# A minibinder against a TNase-like protein from Mycoplasmopsis pullorum

A tyrosine on a β-strand, with a valine and a phenylalanine following it, marks this site on the TNase-like domain-containing protein of Mycoplasmopsis pullorum. Nearby lie a helical face bearing leucine, lysine and arginine, and a charged loop. The binder was a 94-residue miniprotein. All structures and binding effects described here were computed, and none was measured.

Target sequence: MTKKSFFTKLKWLALFATPLALTTLSSACVQKQEQKTKNEEPKQAIYYLRYVFDGDTIAVSPNSPTEKDFIKVRFFGIDTPETKKENKVEALAKYEDHYAQLATLGLKRMLRGSEKVTLEEFGKDKYGRTLAIVYNSKGENLNYEMVKQGLARAYYISTNPKSLFYTNTPTKVKIYNDLMQLQAEAKEKQINIWTKQNIKDVFHAFTELAE

Starting binder: MKKYKAPDLYVDRVGDKYKVVVFLYNDDDDNKLVEFTVPASQKKGKIKVKDDDGKEILELKYTVEPYGPGLIKFTVTYIDDDGKKSKDSSYLDL

The two are predicted to dock like this:
């Protein structure tokens, strides 16, 4: 007897019809807010928010807010500066720790009041972290907000075929173009990391696209 | 005795207290998660961590310092058996 149920009956596609907000998450452990008007299975899943490690890494859990294990999530297509560590051999850039702290604070503010987050998942990195676009309970795309606010750079995604981070899929190409536009706007407004004339004063490890 | 690497700090203010979570990593991915709550009125302190048998296995220190208007900087320090310090910090709204 085959267990093939359910999912296939939803017929909803999570297109880019962004919800205004997830207003009715009444039971944290049970409810999935479905944002659908189409006939395809959603590629997104809802998780309990557990911890914010830094401006581009969080912990989530699928079944309860208190279960033992959690999943590390790496924000897809963005990069935040690194915090100062006492046992780190390599010196950080002049402003790196400061902007790393602001990025973490900014992400916490964007997640304030969100018991759950929605992930649009793009697989795992070599460290086993889930690569995702992260939406808060209001439906805001936080990868985009981090770049829009000048708290993160667009990084680890490219439409250059010679890049280690090359993509040509329509979904990821759109994400790339959106991130590059948001970054250009943040640069023009000279906000946060873009108040510095030289980005190398914020990121000590600057990896060009040849990686 | 296990040696842990630099801590990863998560902290939030809840009412008149700080709720603090500290991740301590080791080389075998046998990590330690430490949770504690302290009064926000106390700007420093020590947290003794015990195993299941009640034996003290490590100690953490914390400080809370002003950081510009409307912010504080919360710092946790881990000191290993050799006296080597490692830290992590996080900004919070007041």
């Amino acid at each position: 007897m085959t267990k093939k149920s359910f999912f296939t009956k939803l017929k909803w596609l999570a297109l880019f019809a962004t919800p205004l907000a997830l207003t009715t998450l009444s039971s944290a452990c049970v409810q999935k807010q479905e944002q659908k008007t189409k006939n395809e299975e959603p590629k997104q899943a809802i998780y309990y928010l557990r911890y914010v490690f830094d401006g581009d890494t969080i912990a989530v859990s699928p079944n309860s807010p208190t279960e033992k294990d959690f999943i590390k999530v790496r924000f897809f297509g963005i990069d935040t500066p690194e915090t100062k560590k006492e046992n780190k051999v390599e010196a950080l850039a002049k402003y790196e720790d400061h902007y790393a702290q602001l990025a973490t604070l900014g992400l916490k503010r964007m997640l304030r009041g969100s018991e759950k987050v929605t992930l649009e998942e793009f697989g795992k990195d070599k460290y086993g972290r889930t690569l995702a676009i992260v939406y808060n309970s209001k439906g805001e795309n936080l990868n985009y907000e981090m770049v829009k606010q000048g708290l993160a750079r667009a990084y680890y995604i490219s439409t250059n075929p010679k890049s280690l981070f090359y993509t040509n899929t329509p979904t990821k190409v759109k994400i790339y173009n959106d991130l590059m536009q948001l970054q250009a706007e943040a640069k023009e407004k000279q906000i946060n990391i873009w108040t510095k004339q030289n980005i190398k004063d914020v990121f000590h490890a600057f990896t060009e696209l040849a990686e | 005795m296990k040696k842990y690497k630099a801590p990863d700090l998560y902290v939030d203010r809840v009412g008149d207290k700080y709720k603090v979570v500290v991740f301590l990593y080791n080389d075998d991915d046998d990590n330690k998660l430490v949770e504690f709550t302290v009064p926000a009125s106390q700007k420093k302190g020590k947290i003794k961590v015990k195993d299941d048998d009640g034996k003290e296995i490590l100690e953490l220190k914390y400080t809370v310092e002003p950081y510009g208007p409307g912010l504080i900087k919360f710092t946790v320090t881990y000191i290993d058996d050799d006296g080597k310090k490692s830290k992590d910090s996080s900004y919070l709204d007041l």

In the starting model, binder Y10, V21 and F23 gathered around target Y51, while the binder's seventh strand ran from the target's K85 loop along the helix carrying Q101, L105 and K108. Each design was made from the best design so far and compared with it. Substitutions always refer to the binder.

## The seventh strand and the helical face

K84M+D93N sharply reduced predicted target engagement. Binder K84 had only grazed target N87, whereas D93 had formed salt bridges with target R109 and R112. Asparagine keeps the shape of aspartate without its charge, a plausible cost, but the variant could not be placed reliably and neither change was tested alone.

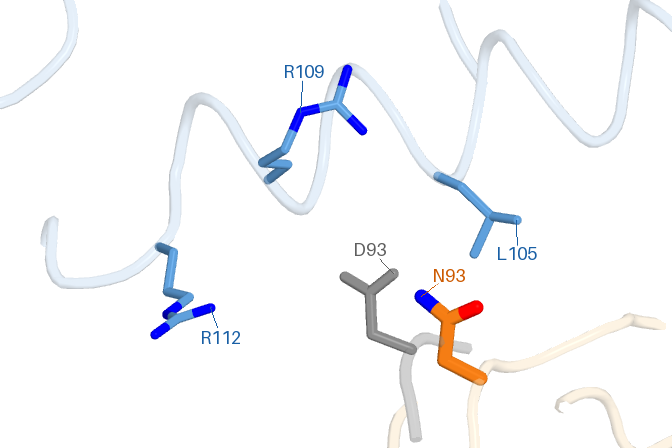
D93N near target L105, R109 and R112, with the old side chain gray, the new one orange and target residues blue, as in all close-ups. Only one of the repeated predictions is pictured each time, with dashes for its possible hydrogen bonds; only those that persist from model to model count as bonds in the text.

Modelled binding under Y25W+L33E+K85E+D93R was severely impaired. The first three positions had made only glancing contacts, while D93R put a positive charge where the target offers arginines. Repulsion was a reasonable suspect, though there was no dependable pose to confirm it.

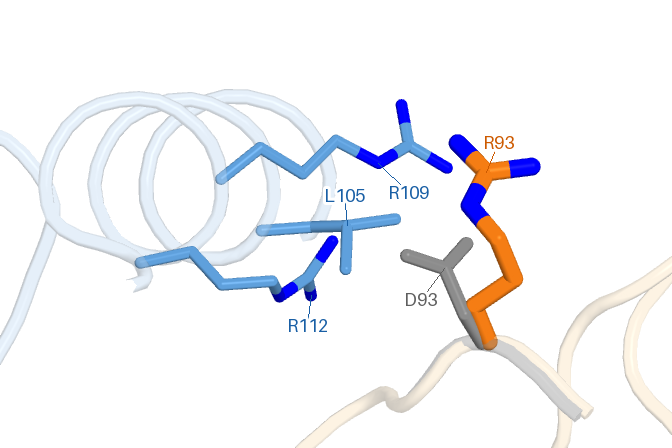
D93R laid onto the earlier design's pose, with target L105, R109 and R112.

Once Y67L was in the sequence, expected affinity was about unchanged. Leucine, on the fifth strand, lost the tyrosine's hydrogen bond to target H98 and found no steady partner. Elsewhere, binder A6 gained packing on target K85, binder D93 on L105, and binder Y91 a backbone hydrogen bond to Q101, perhaps in compensation. The tyrosine was kept.

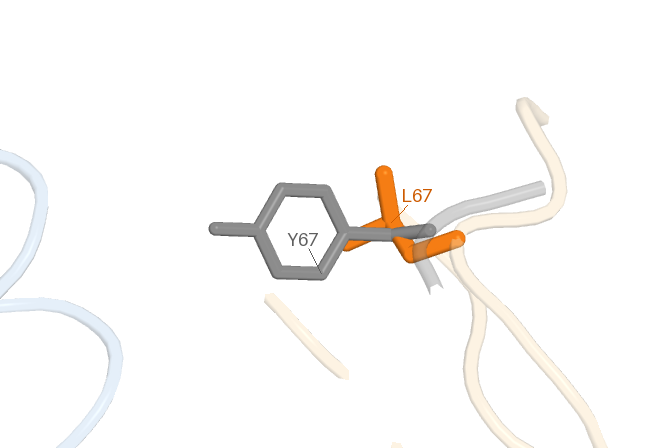
Y67L with the old binder laid onto the new pose, and no target residue close enough to draw.

## The charged loop and the aromatic patch

The predicted effect of Y25A+L71F+K85F+D88Y was a large loss of engagement. Binder L71 had rested on target L105 and binder D88 had paired with target K85; the other two positions were marginal. Bulky rings may have crowded the interface, but the pose was too uncertain to tell.

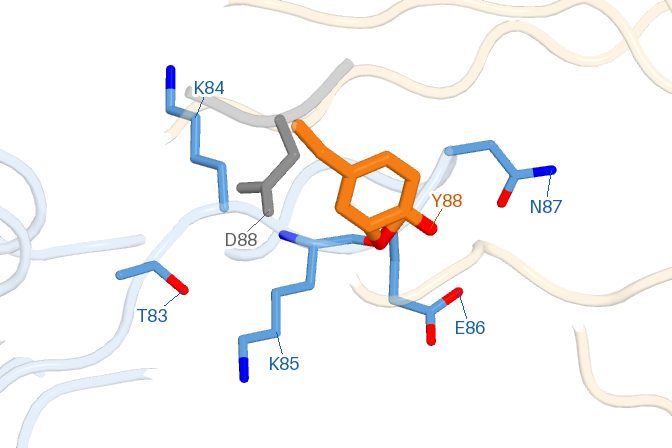
D88Y beside the target loop from T83 to N87.

Computed binding under Y10M was impaired. This first-strand tyrosine had lain against target Y51 and V52, and with methionine no convincing pose emerged. I would infer that the patch prefers a flat ring to a flexible chain.

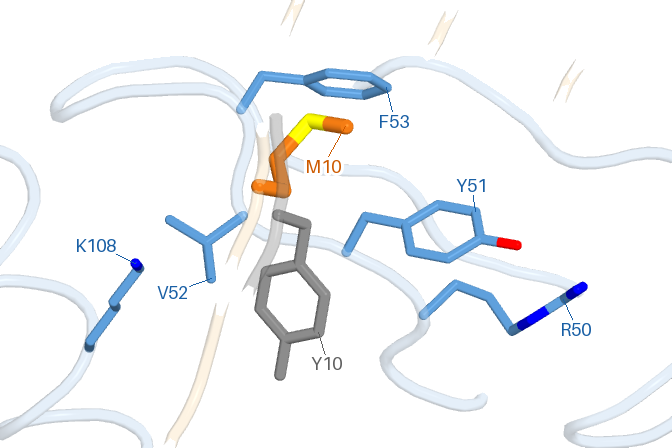
Y10M with target R50, Y51, V52, F53 and K108.

With S86A+S89P, predicted affinity was much lower, and the binder had no well-defined placement. Binder S86 had just brushed target E86, but the backbone of S89 had hydrogen-bonded to target Q101. Proline lacks an amide hydrogen and distorts strands, making it the likelier culprit, although it was not isolated.

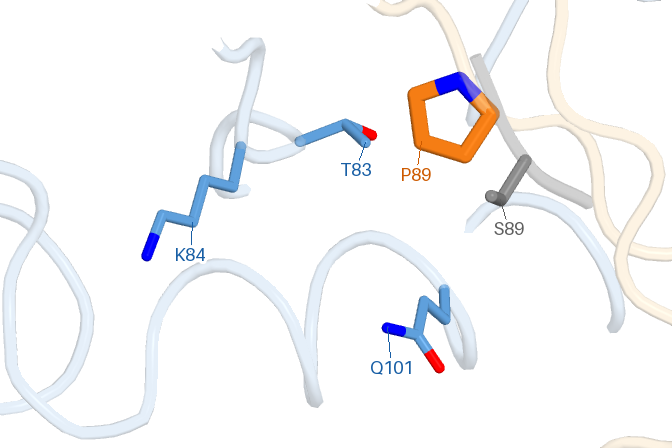
S89P with target T83, K84 and Q101.

A6V+D8T+L33F+D88A greatly reduced modelled engagement. Binder A6 and L33 had been peripheral, near the target loop and Y51 respectively, while D8 and D88 had both formed salt bridges to target K85. Removing those acids together may have released the loop, but no trustworthy pose was available to check.

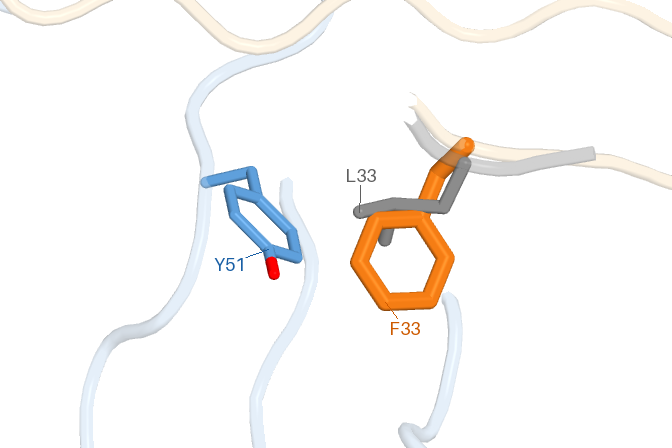
L33F laid onto the earlier design's pose, beside target Y51.

## Between the target's strand and helix

Predicted binding under L92A was badly impaired, and the pose became uncertain. Binder L92 had scarcely touched target L105 and K108, so the contacts did not explain so large a loss. The leucine may instead have supported the binder's own strand.

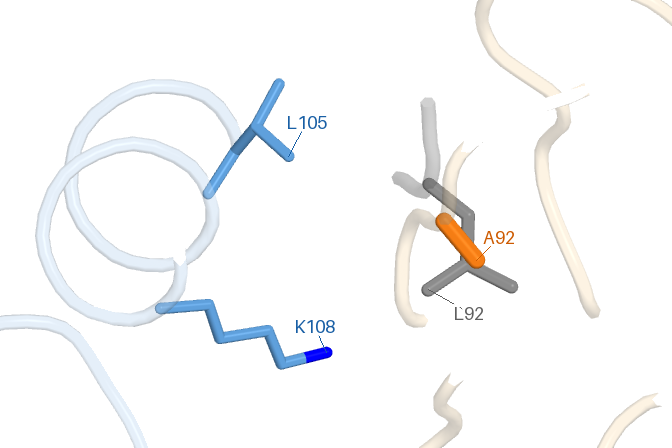
L92A laid onto the earlier design's pose, with target L105 and K108.

Once D88S+S90Q was in the sequence, expected affinity was higher. Position 88 gave up its salt bridge to target K85. Glutamine at 90 kept serine's hydrogen bond to target K108, packed against T104 and K108, and reached the backbone of V52 with a further hydrogen bond. Binder A6 also settled on target K85, and the backbone of binder Y91 bonded to K108.

The longer side chain thus linked the target's helix and strand, an attractive explanation, although the substitutions were not separated. Both were carried forward.

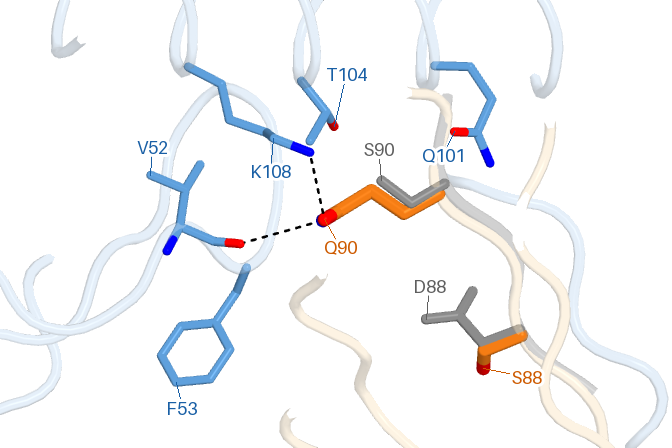
S90Q and D88S with the old binder laid onto the new pose, showing target V52, F53, Q101, T104 and K108.

L71Q cut predicted engagement drastically. Leucine on the sixth strand had packed against target L105; glutamine held no steady contact, and the binder adopted a different pose. A polar amide was presumably a poor partner for that hydrophobic spot.

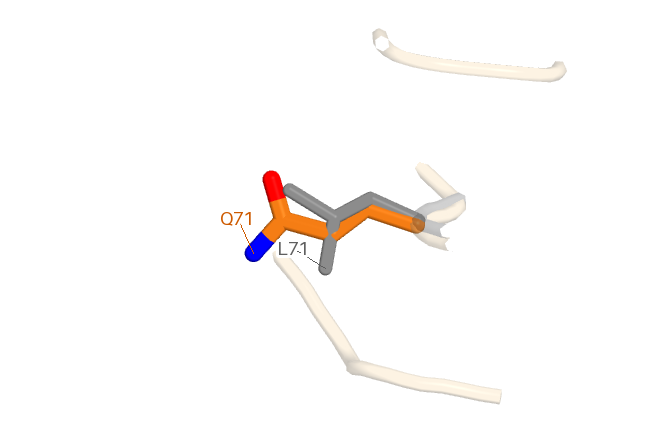
L71Q with the old binder laid onto the new pose, and no target residue near enough to draw.

Modelled binding under D52Y+S89N was impaired. Binder position 52, in a loop, made no lasting target contact either way. Asparagine at 89 retained the backbone bond to target Q101 and added another hydrogen bond to it, but the pose shifted and binder Y91 lost its backbone bond to target K108. The local gain may have come at the expense of the strand's alignment.

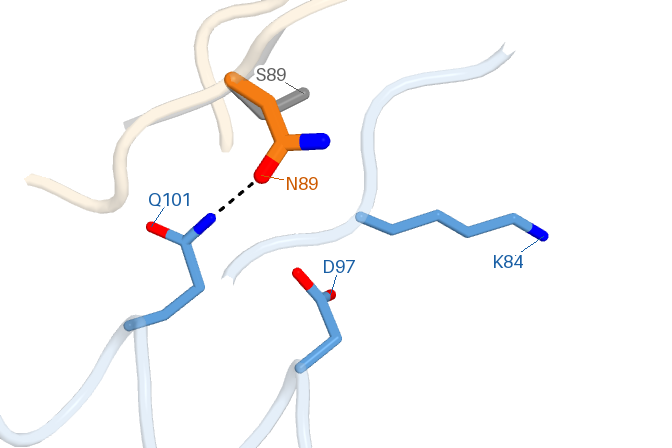
S89N with target K84, D97 and Q101.

With L92F, computed affinity was lower. Like leucine, phenylalanine only skimmed target L105 and K108, so the contacts offered no explanation. Since both a smaller and a larger residue had fared worse, leucine may simply have fitted this position best.

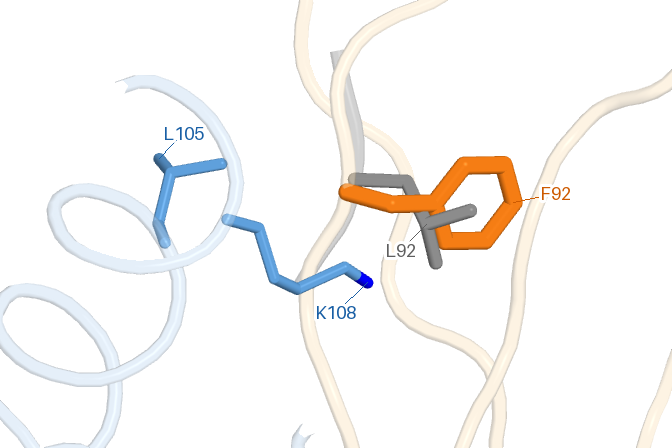
L92F beside target L105 and K108.

## The rim and the helix contacts

The predicted effect of K19P+Y25M+D29N+K32D was reduced engagement. Of these second- and third-strand residues, only Y25 had reached the target, lightly at K72, and methionine lost that contact. The pose shifted, possibly because proline or the altered charges disturbed the binder's sheet.

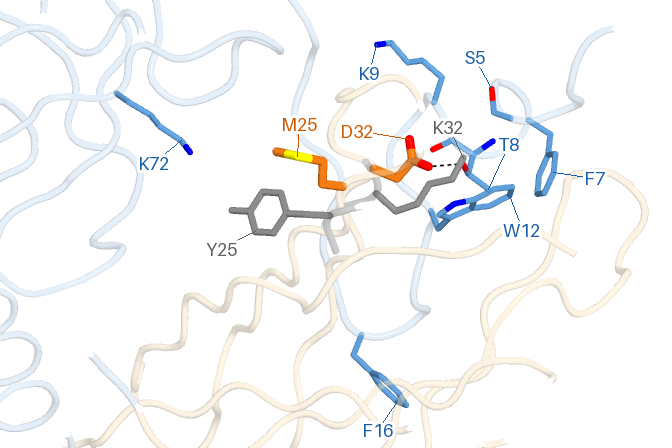
Y25M and K32D with target K72 and N-terminal target residues including F7, W12 and F16.

Computed binding under Y91L was improved. Tyrosine had packed on target Q101 and made backbone hydrogen bonds to Q101 and K108. Leucine lost the bond to Q101, kept the other contacts and added packing on L105. Elsewhere, binder Y67 packed on target H98, binder K73 formed a salt bridge with D97, and binder Q90 bonded to the backbone of F53. The smaller, branched side chain seemed to seat the binder more snugly on the helix, and it was carried forward.

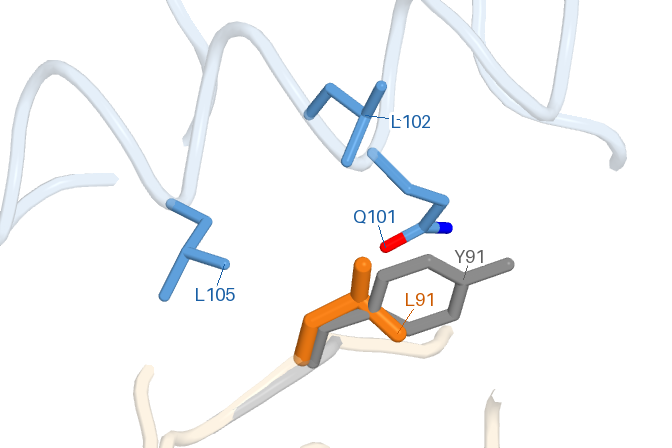
Y91L with target Q101, L102 and L105.

Once D8T+V11M+Y25T+L71H was in the sequence, predicted affinity was far lower. Binder D8 by now packed on target F53 and paired with K72; threonine kept the packing but lost the salt bridge. Position 11 retained its backbone bond to target K108, and position 25 lost its faint touch on K72. Histidine at 71 still met target L105 and gained a hydrogen bond to R109. The missing acid and the added polarity beside L105 were both plausible causes.

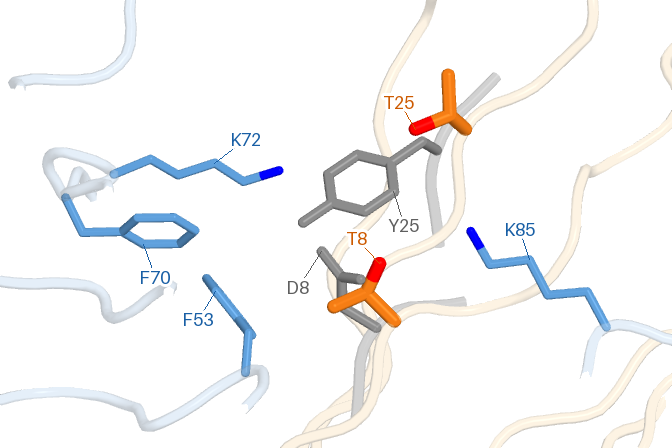
D8T and Y25T with target F53, F70, K72 and K85.

A6I+P7K+I47L+K87S increased modelled engagement, and the contacts did not explain why. Position 6 lost its packing on target K85, and the lysine at 7 sat near the like charge of target K72. Position 47 stayed out of contact, while serine at 87 exchanged packing and a salt bridge with target E86 for glancing contacts with K84 and E86. All four were carried forward, with none individually creditable.

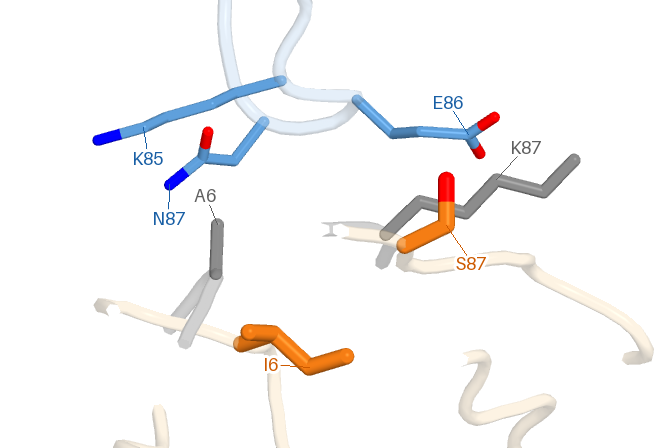
K87S and A6I beside target K85, E86 and N87.

## The aromatic patch and the helix leucine

Predicted binding under Y10H+L94V was essentially preserved. Histidine still packed on target Y51 and V52 and added a hydrogen bond to the V52 backbone, but no longer packed on K108, and binder L91 lost its backbone bond to that lysine. Terminal position 94 had no steady contact in either form. The result fitted a preference for a ring at 10, and neither substitution was retained.

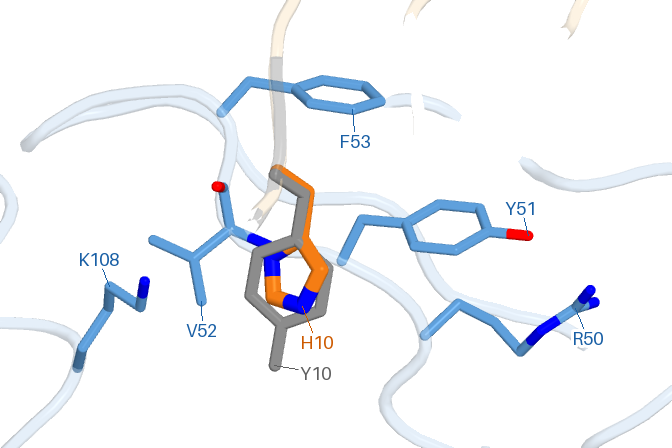
Y10H with target R50, Y51, V52, F53 and K108.

With L71G+L92A, expected affinity was lower. Glycine abandoned the packing on target L105, while alanine at 92 remained marginal to L105 and K108. Binder L91 gained a backbone bond to target Q101 and packing on L102, which may have softened a loss that was milder than with L92A alone in the starting binder.

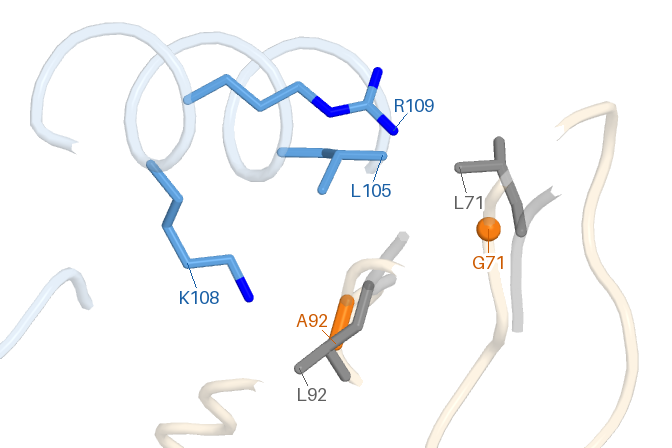
L92A and L71G with target L105, K108 and R109.

## What this target wants from a binder

The best design overall carried A6I+P7K+I47L+K87S+D88S+S90Q+Y91L. It was predicted to bind far better than the starting binder, with a confidently modelled interface.

Final binder: MKKYKIKDLYVDRVGDKYKVVVFLYNDDDDNKLVEFTVPASQKKGKLKVKDDDGKEILELKYTVEPYGPGLIKFTVTYIDDDGKKSSSSQLLDL

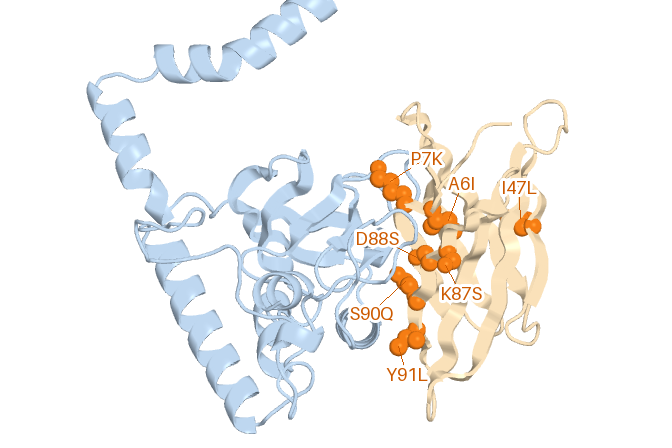
The whole final complex, target pale blue and binder pale orange, with side chains that differ from the start as orange spheres.

The predictions favored hydrophobic cover for the target's Y51 patch and for L105. On the patch, that meant a ring at binder position 10, tyrosine or possibly histidine, alongside V21 and F23, which were never varied. On the helix, it meant leucines at binder positions 71 and 91, with another next door at 92. Between the two surfaces, glutamine at 90 could hydrogen-bond to target K108 and the backbone of V52 and F53, while the backbones of binder residues 11, 89 and 91 held target K108 and Q101.

Around this core, the models favored acids at binder position 93, facing target R109 and R112, and at 8, facing K72, though both were changed only in combinations. Binder K73 complemented target D97. The hydrogen bond from binder Y67 appeared dispensable, as did the loop salt bridges from positions 87 and 88 in the combinations that were kept.

The predictions argued against methionine at 10, a polar residue at 71, a smaller or larger residue at 92 and, less directly, proline within the strands. An added hydrogen bond was no guarantee of better predicted binding, particularly when the pose shifted or other contacts were lost with it.